# Reading an antibody interface on methyltransferase D

The starting design is an antibody Fv modelled against ribosomal RNA small subunit methyltransferase D from Hahella. Nothing here has been made or assayed: structures and binding effects alike are computed.

Target: MRHKGKSAPELGQLRIIGGSHRGRKLTFPALDGVRPTPDRVRETLFNWLMPIFPGPRCLDVFCGSGALGLEALSRGAADVTFIDQSPVIASHLKSQIQLLRADNASVASADALSWLRAASPNKPWEVVFLDPPFRKEFLAPALQILAERRLLAANAYVYIEAEVELNPLPLPPGWAISRHKTAGQVQYALCLVRQPD

Starting design: VH: QVQLQQSDAELVKPGASVKISCKASGYLFTGYAIHWAKQKPEQGLEWIGYINPSNGEIKYNEKFKGKATLTADKSSSTAYMQLNSLTSEDSAVYFCKRVLGAHWGQGTTLTVSS VL: DIQMTQSPASLSVSVGETVTITCRASENIGSKLAWYQQKQGKSPQLLVYAASKLEDGVPSRFSGSGSGTQYSLKINSLQSEDFGSYYCQHNSGGPWTFGGGTRLEIK

In silico complex, binder last:
């Protein structure tokens, strides 16, 4: 009998900064590579997004702790879809969404690029968060799929977290950086999507 | 395996033009800008410019505007640098380099000689 | 344009010694700095990125440090294969300038 008393993965903590769940403390599995976007950065991002909240349909790709999508829920997103390939992360995030009593969120345990290639939403997404693992070459393919598959609303926003040395960012044609910040070894970009024609 | 394979060495006369290629493999070509650098014999490295194949954005070092022209062919995953109006000052080794991961081509030696 | 001042220009040292090479940027580059090693006749090879992160496969005797405008590459217990030229480069914005280089010669 070898399963007795094994500890669960250690839990990290995150705090919702604003909106209807302001001040709520949630947890996430402290797995390798799972780190929530710092509070100061999340606050800055949602100040940038203030003109379009509440109401947007949001997608949190490579969601990890779910910090970005959870903040969007609290700020009144119409719905939030979360994607992460880890079943442990996905299962835990579902429990945190239940603690918030949110019925407008869904979590997919899937490879993000495959999920995006197969997606058939009945309405396009208006805000997308992309925080892929660094130096794994996920960002550029994700941006390409989002642009080519018509998954985004006209004038949607795509938020990117990337390593600072990825300069220039591999933005699709017509996309423009609306806001940009660097902190340490990470850059944070809010991009406005425009379809060239 | 990310690879950048450059074209062979060139021996050309002053006043001519040359087009150096940099063929990429092992990654999504449109996902990363290709930078170009110059190195004269026994001298340091000098940045020429980049091309971003995702959207066609090009930036040049002001020193090389009019000397170098950067292009990319998405269908062959190849970046090109054309050098015009060659003089002996253009004799150097030229490298292509991918942003992020610091992958470099093997270099192309250009000799401009009468 | 951001200027990179690299020193020393050349250095002769013995195997087993510790070497420090410095780069000073003309303005804050936010740790957007890489270090390269170049052997004679070869392309540069990445040692350190983001000022302090060691590229996979690079021996741990190499380390990078610094912030703002001041950066260093350190080589502990120098080995005979470490001779060659070393360059810093910033990636804070165009032009992506290189340091002038350091020629490291084994005594």

Numbering runs sequentially along each chain. The heavy chain covers the target's helix at A140, P141 and Q144 and its proline-rich loop around P168. The light chain meets target V164, E165, N167 and Q185. Salt bridges join heavy-chain R98 to target E137 and light-chain E55 to target R135. Each candidate is compared with the parent, the best design so far.

## The helix and the proline-rich loop

What happens with heavy-chain G31->R, S54->L and N55->W?

This candidate ranks far lower and cannot be placed reliably. In the parent, G31 in CDR-H1 skims target A140 and P170, while S54 and N55 in CDR-H2 hydrogen-bond to the backbone of target L171. Larger side chains may crowd this spot, but no single mutation can be blamed.

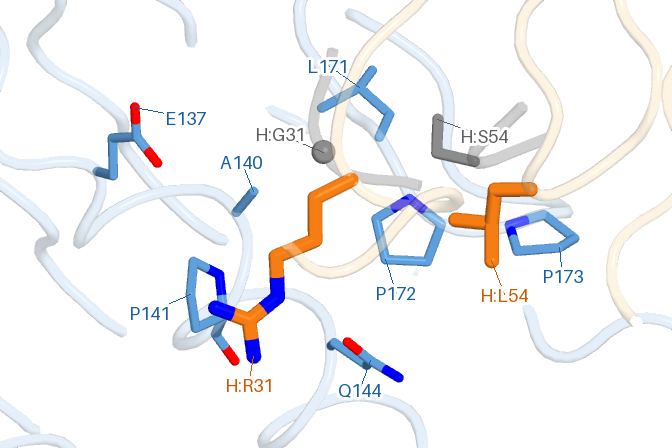
Heavy-chain G31->R and S54->L are overlaid on the parent's pose near target A140, Q144 and L171, with old side chains gray, new ones orange and the target blue. These views use one predicted model apiece and draw its polar contacts as dashes; some don't hold up in repeat predictions, and the text doesn't count them.

How do heavy-chain L28->F and R98->G fare?

Predicted binding is improved, and this becomes the parent. F28 in CDR-H1 keeps leucine's contacts with target A140, P141 and Q144, and its backbone now hydrogen-bonds to target E137. G98 in CDR-H3 gives up the salt bridge to E137, and heavy-chain L100 loses contact with target E163. The ring may suit the helix's small nonpolar patch, though the mutations share the credit.

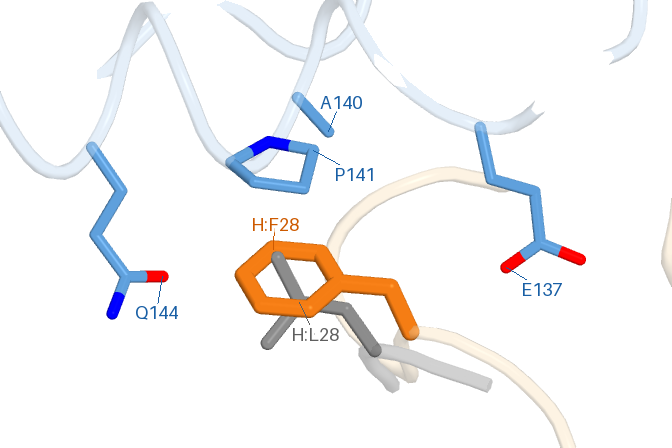
Heavy-chain L28->F is shown with target E137, A140, P141 and Q144.

What follows from heavy-chain S54->L and E57->D?

The pair ranks much lower. L54 trades serine's hydrogen bonds to the backbone of target P170 and L171 for contact with P172 and P173, and D57 loses a faint touch on target P168. Heavy-chain F28 also lets go of target E137 and A140, and heavy-chain N52 of P168, suggesting that the fit shifts beyond the mutated sites.

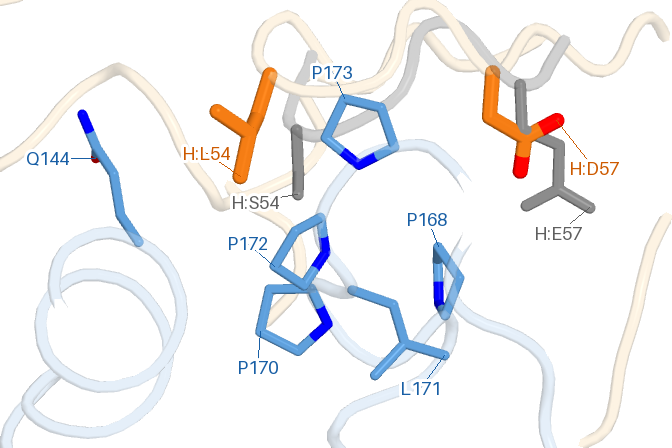
Heavy-chain S54->L and E57->D appear beside target P168 and P170 through P173.

Where do heavy-chain F28->D and Y50->M with light-chain N91->W rank?

They rank far lower, with no dependable binding geometry. D28 would bring negative charge to a largely nonpolar patch near target E137. M50 replaces the ring against target P168, and W91 in CDR-L3 removes a side-chain hydrogen bond to the backbone of target E165. Any of these could contribute.

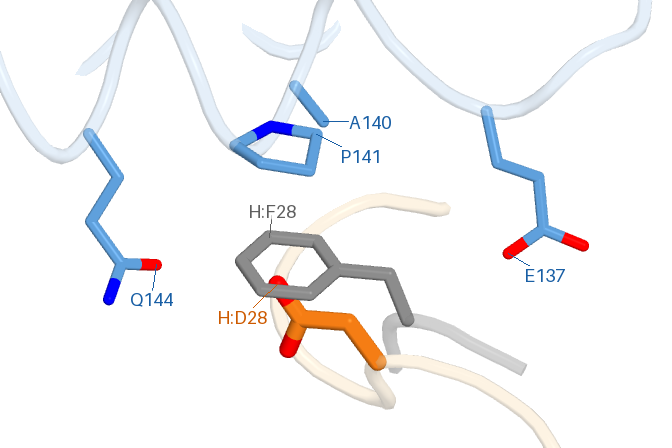
Heavy-chain F28->D is superimposed on the parent's pose by target E137, A140, P141 and Q144.

What about heavy-chain Y50->L and S54->M with light-chain W96->H?

Predicted binding is improved, and all three mutations carry forward. L50 still rests against target P168, while H96 only grazes target N167, where tryptophan sat more closely. M54 loses serine's hydrogen bonds but reaches target A140, Q144, P170, L171 and P172. Its flexible, unbranched chain may span helix and loop in a way leucine does not, although its effect is not isolated.

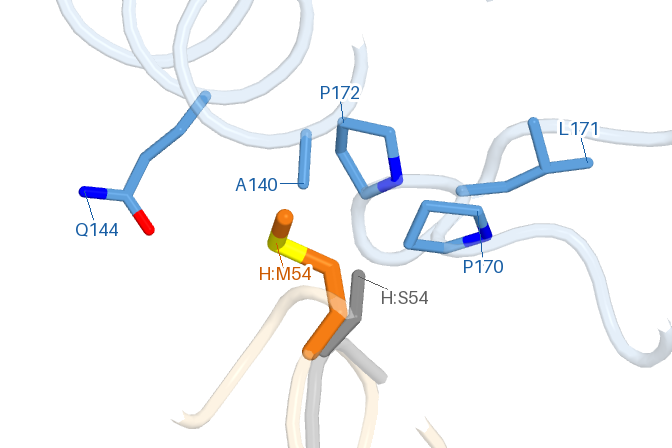
Heavy-chain S54->M is shown among target A140, Q144, P170, L171 and P172.

## Around V164, and back to the helix

How do light-chain K32->M and S92->N compare with the parent?

They rank lower. M32 in CDR-L1 keeps lysine's contact with target V164 and adds N167, which position 92 merely brushes before and after. The contacts do not explain the drop.

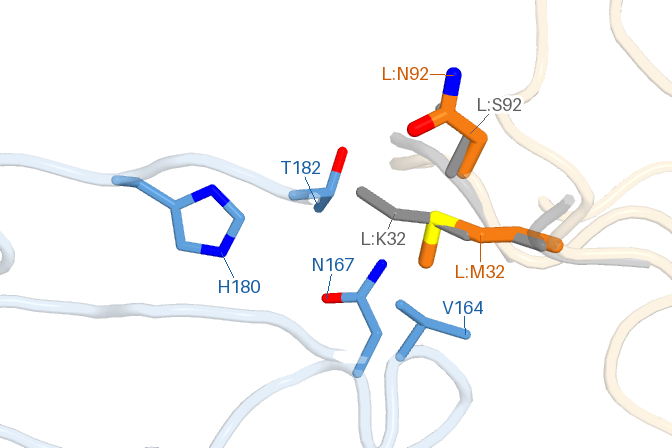
Light-chain K32->M and S92->N are drawn with target V164, N167, H180 and T182.

What comes of heavy-chain F28->L with light-chain K32->R?

Predicted binding is reduced. R32 stays against target V164 and adds hydrogen bonds to its backbone and to target Q187. L28 still covers target A140 and P141 but lacks the backbone hydrogen bond to E137. That loss may outweigh the gains, or arginine may carry its own cost.

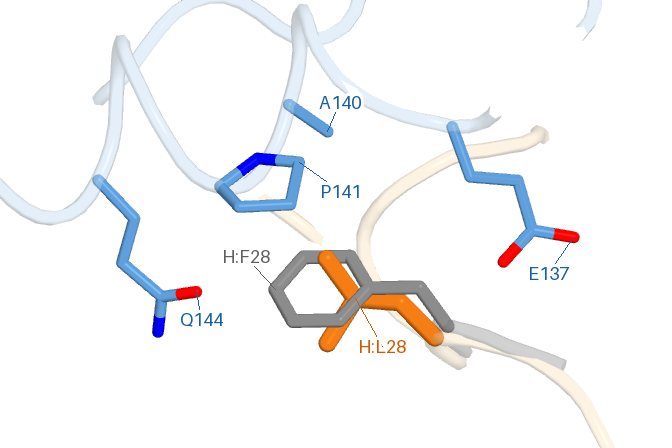
Heavy-chain F28->L appears with target E137, A140, P141 and Q144.

And if heavy-chain F28->L is paired with light-chain N91->D?

The candidate ranks much lower, and its placement is uncertain. Besides removing the ring from the helix, it changes N91, which hydrogen-bonds to the backbone of target E165 and, through its own backbone, to target N167. Aspartate's side chain cannot donate a hydrogen bond and may be repelled by E165.

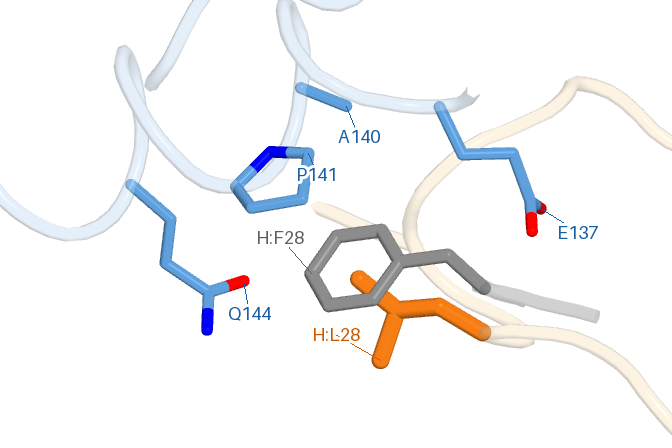
Heavy-chain F28->L is laid over the parent's pose near target E137, A140 and P141.

How does the design respond to heavy-chain T30->L and M54->V with light-chain K32->L?

It ranks lower. L30 loses threonine's hydrogen bond to target Q144. The shorter V54 keeps target P170 and L171 but no longer reaches A140, Q144 or P172. L32 still meets target V164, while light-chain A50 loses its backbone hydrogen bond to target Q185. Thinner contact between helix and loop is a plausible cause.

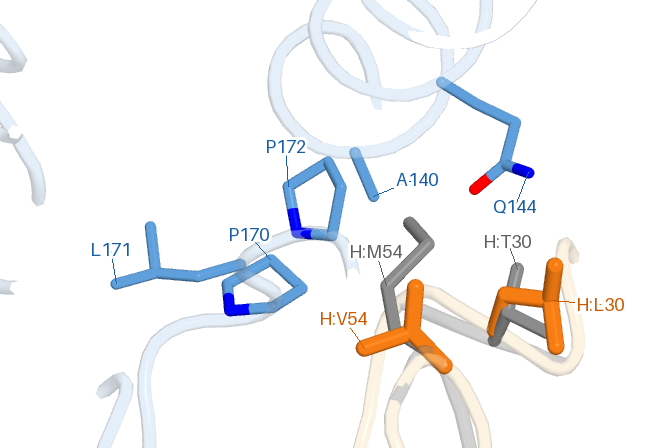
Heavy-chain M54->V and T30->L are shown with target A140, Q144 and P170 through P172.

## Polar contacts and the interface rim

What is the effect of heavy-chain Y27->F with light-chain S31->R and K53->F?

The candidate ranks far lower, and no trustworthy complex emerges. In the parent, Y27 only skims target E137, S31 has no lasting contact, and K53 in CDR-L2 lies against target Q185 and hydrogen-bonds to it. Phenylalanine cannot make that bond, and R31 adds bulk and charge, but the cause remains unresolved.

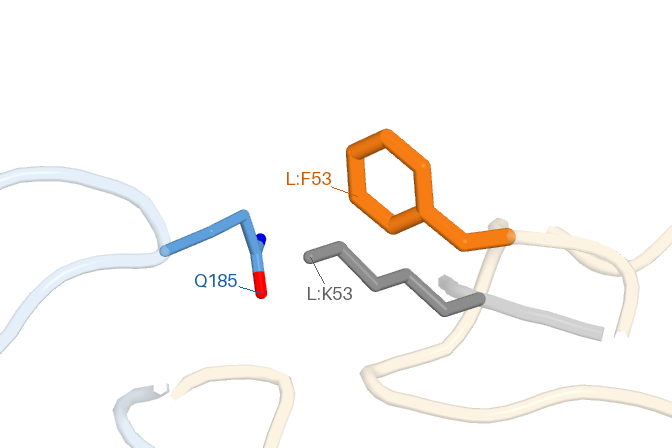
Light-chain K53->F is overlaid on the parent's pose beside target Q185.

How do heavy-chain Y32->P and light-chain K32->R and Y49->F turn out?

Predicted binding is greatly reduced, with no reliable pose. Heavy-chain Y32 lies against target E137 and L166, and proline would remove that ring and could distort CDR-H1. The light-chain mutations are milder, altering the residue beside target V164 and removing a hydroxyl near target R135 and E165. Proline is the likeliest culprit, though only by inference.

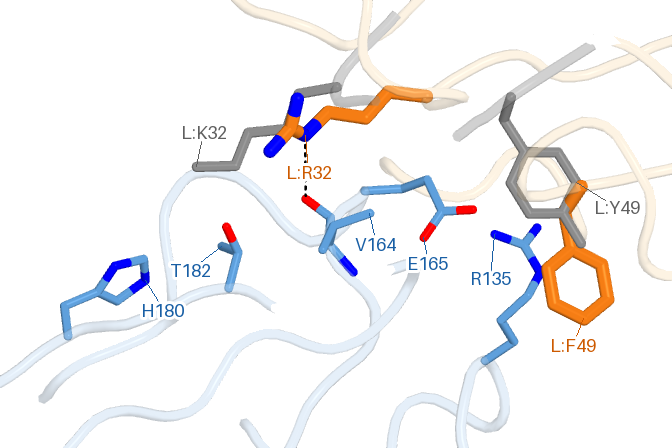
Light-chain K32->R and Y49->F are placed on the parent's pose near target R135, V164 and E165.

What do heavy-chain T30->I and L100->P with light-chain Y49->R do?

Predicted binding is essentially unchanged, so the parent stays. I30 touches target Q144 without threonine's hydrogen bond, and P100 keeps leucine's contacts with target E165 and L166. The framework residue R49 gains a salt bridge to E165 but sits near the like-charged target R135, so attraction and repulsion may cancel.

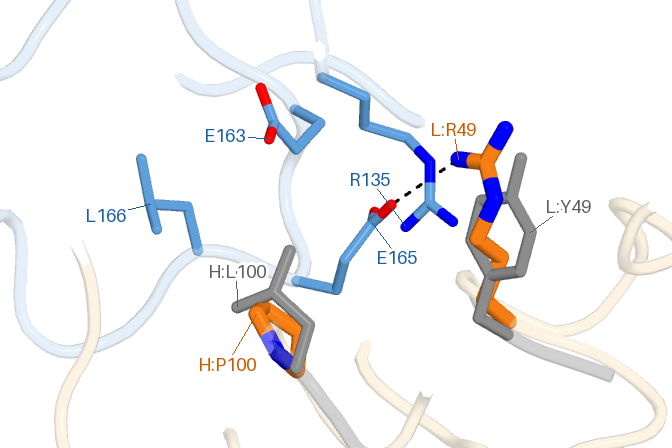
Heavy-chain L100->P and light-chain Y49->R are drawn with target R135, E163, E165 and L166.

Where does heavy-chain Y27->F with light-chain G93->K land?

It ranks about level with the parent and is not kept. F27 skims target E137 as tyrosine did, and K93 loses glycine's slight touch on target N167. Heavy-chain Y32 gains a hydrogen bond to E137 but leaves target L166. Both mutated sites seem peripheral, so Y27->F alone probably did not cause the earlier steep fall.

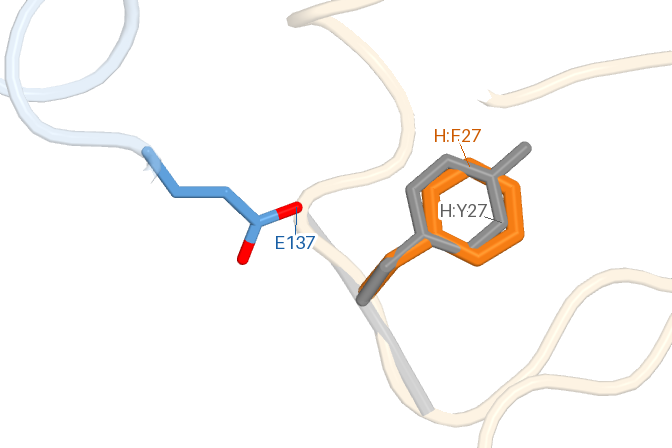
Heavy-chain Y27->F appears next to target E137.

What results from heavy-chain T30->Q and light-chain K53->Q?

Predicted binding is about the same, and the parent stands. Q30 loses the hydrogen bond to target Q144 and Q53 the one to target Q185, leaving only glancing contacts. Neither bond appears essential, perhaps because water can satisfy these polar groups.

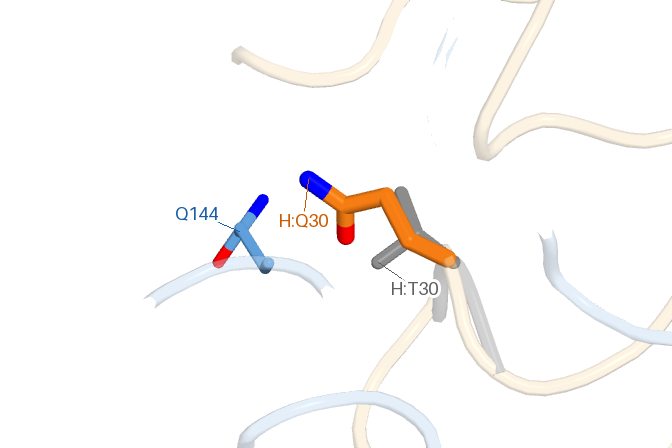
Heavy-chain T30->Q is shown beside target Q144.

How do heavy-chain F28->L and L50->A perform together?

They rank far lower, and the model finds no convincing placement. Leucine again replaces the ring on the helix, while alanine is probably too short to cover target P168 as leucine and tyrosine do. Weakening both nonpolar contacts together may be too much.

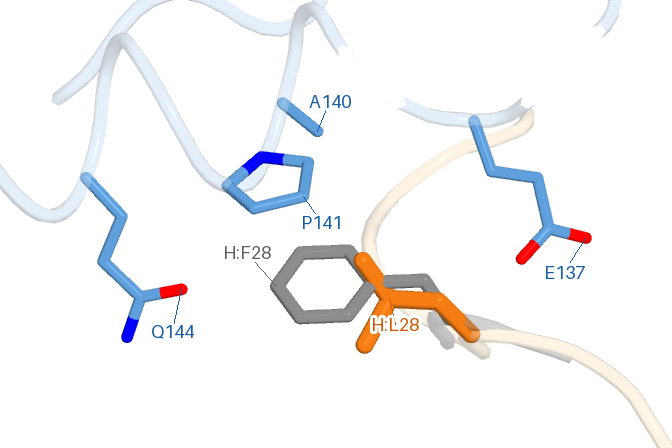
Heavy-chain F28->L is superimposed on the parent's pose by target E137, A140, P141 and Q144.

## The interface as a whole

The best design carries heavy-chain L28->F, Y50->L, S54->M and R98->G with light-chain W96->H. It ranks far higher than the start, and its interface is predicted with confidence.

Final design: VH: QVQLQQSDAELVKPGASVKISCKASGYFFTGYAIHWAKQKPEQGLEWIGLINPMNGEIKYNEKFKGKATLTADKSSSTAYMQLNSLTSEDSAVYFCKGVLGAHWGQGTTLTVSS VL: DIQMTQSPASLSVSVGETVTITCRASENIGSKLAWYQQKQGKSPQLLVYAASKLEDGVPSRFSGSGSGTQYSLKINSLQSEDFGSYYCQHNSGGPHTFGGGTRLEIK

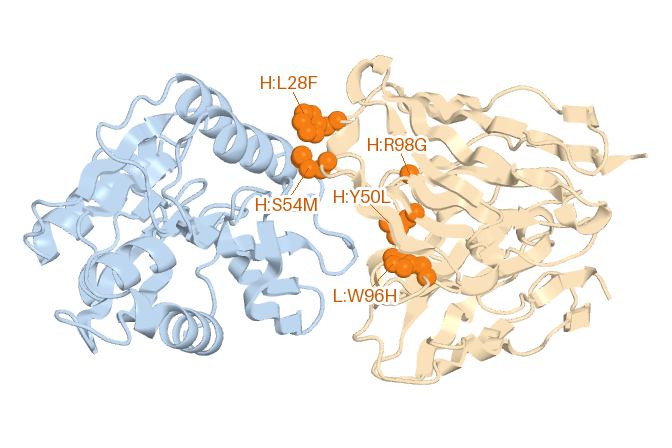
The final complex shows the target in pale blue, the binder in pale orange and side chains that differ from the start as orange spheres.

Mutations always came in groups, so preferences at single positions are inferences. The predictions favor nonpolar coverage by the heavy chain: phenylalanine at 28 on target A140 and P141, a side chain of at least leucine's size at 50 on target P168, and flexible methionine at 54 between helix and loop. They also favor keeping heavy-chain Y32 against the target and the polar contacts that heavy-chain N52 and N55 and light-chain N91 make with the target's backbone. Lysine remains preferred at light-chain 32, beside target V164.

Heavy-chain 27 and 30 and light-chain 93 look more tolerant, and the design advances without the salt bridge to target E137. The predictions argue against aspartate at heavy-chain 28 or light-chain 91, leucine or valine at heavy-chain 54, proline at heavy-chain 32, and smaller side chains in place of heavy-chain F28 and L50.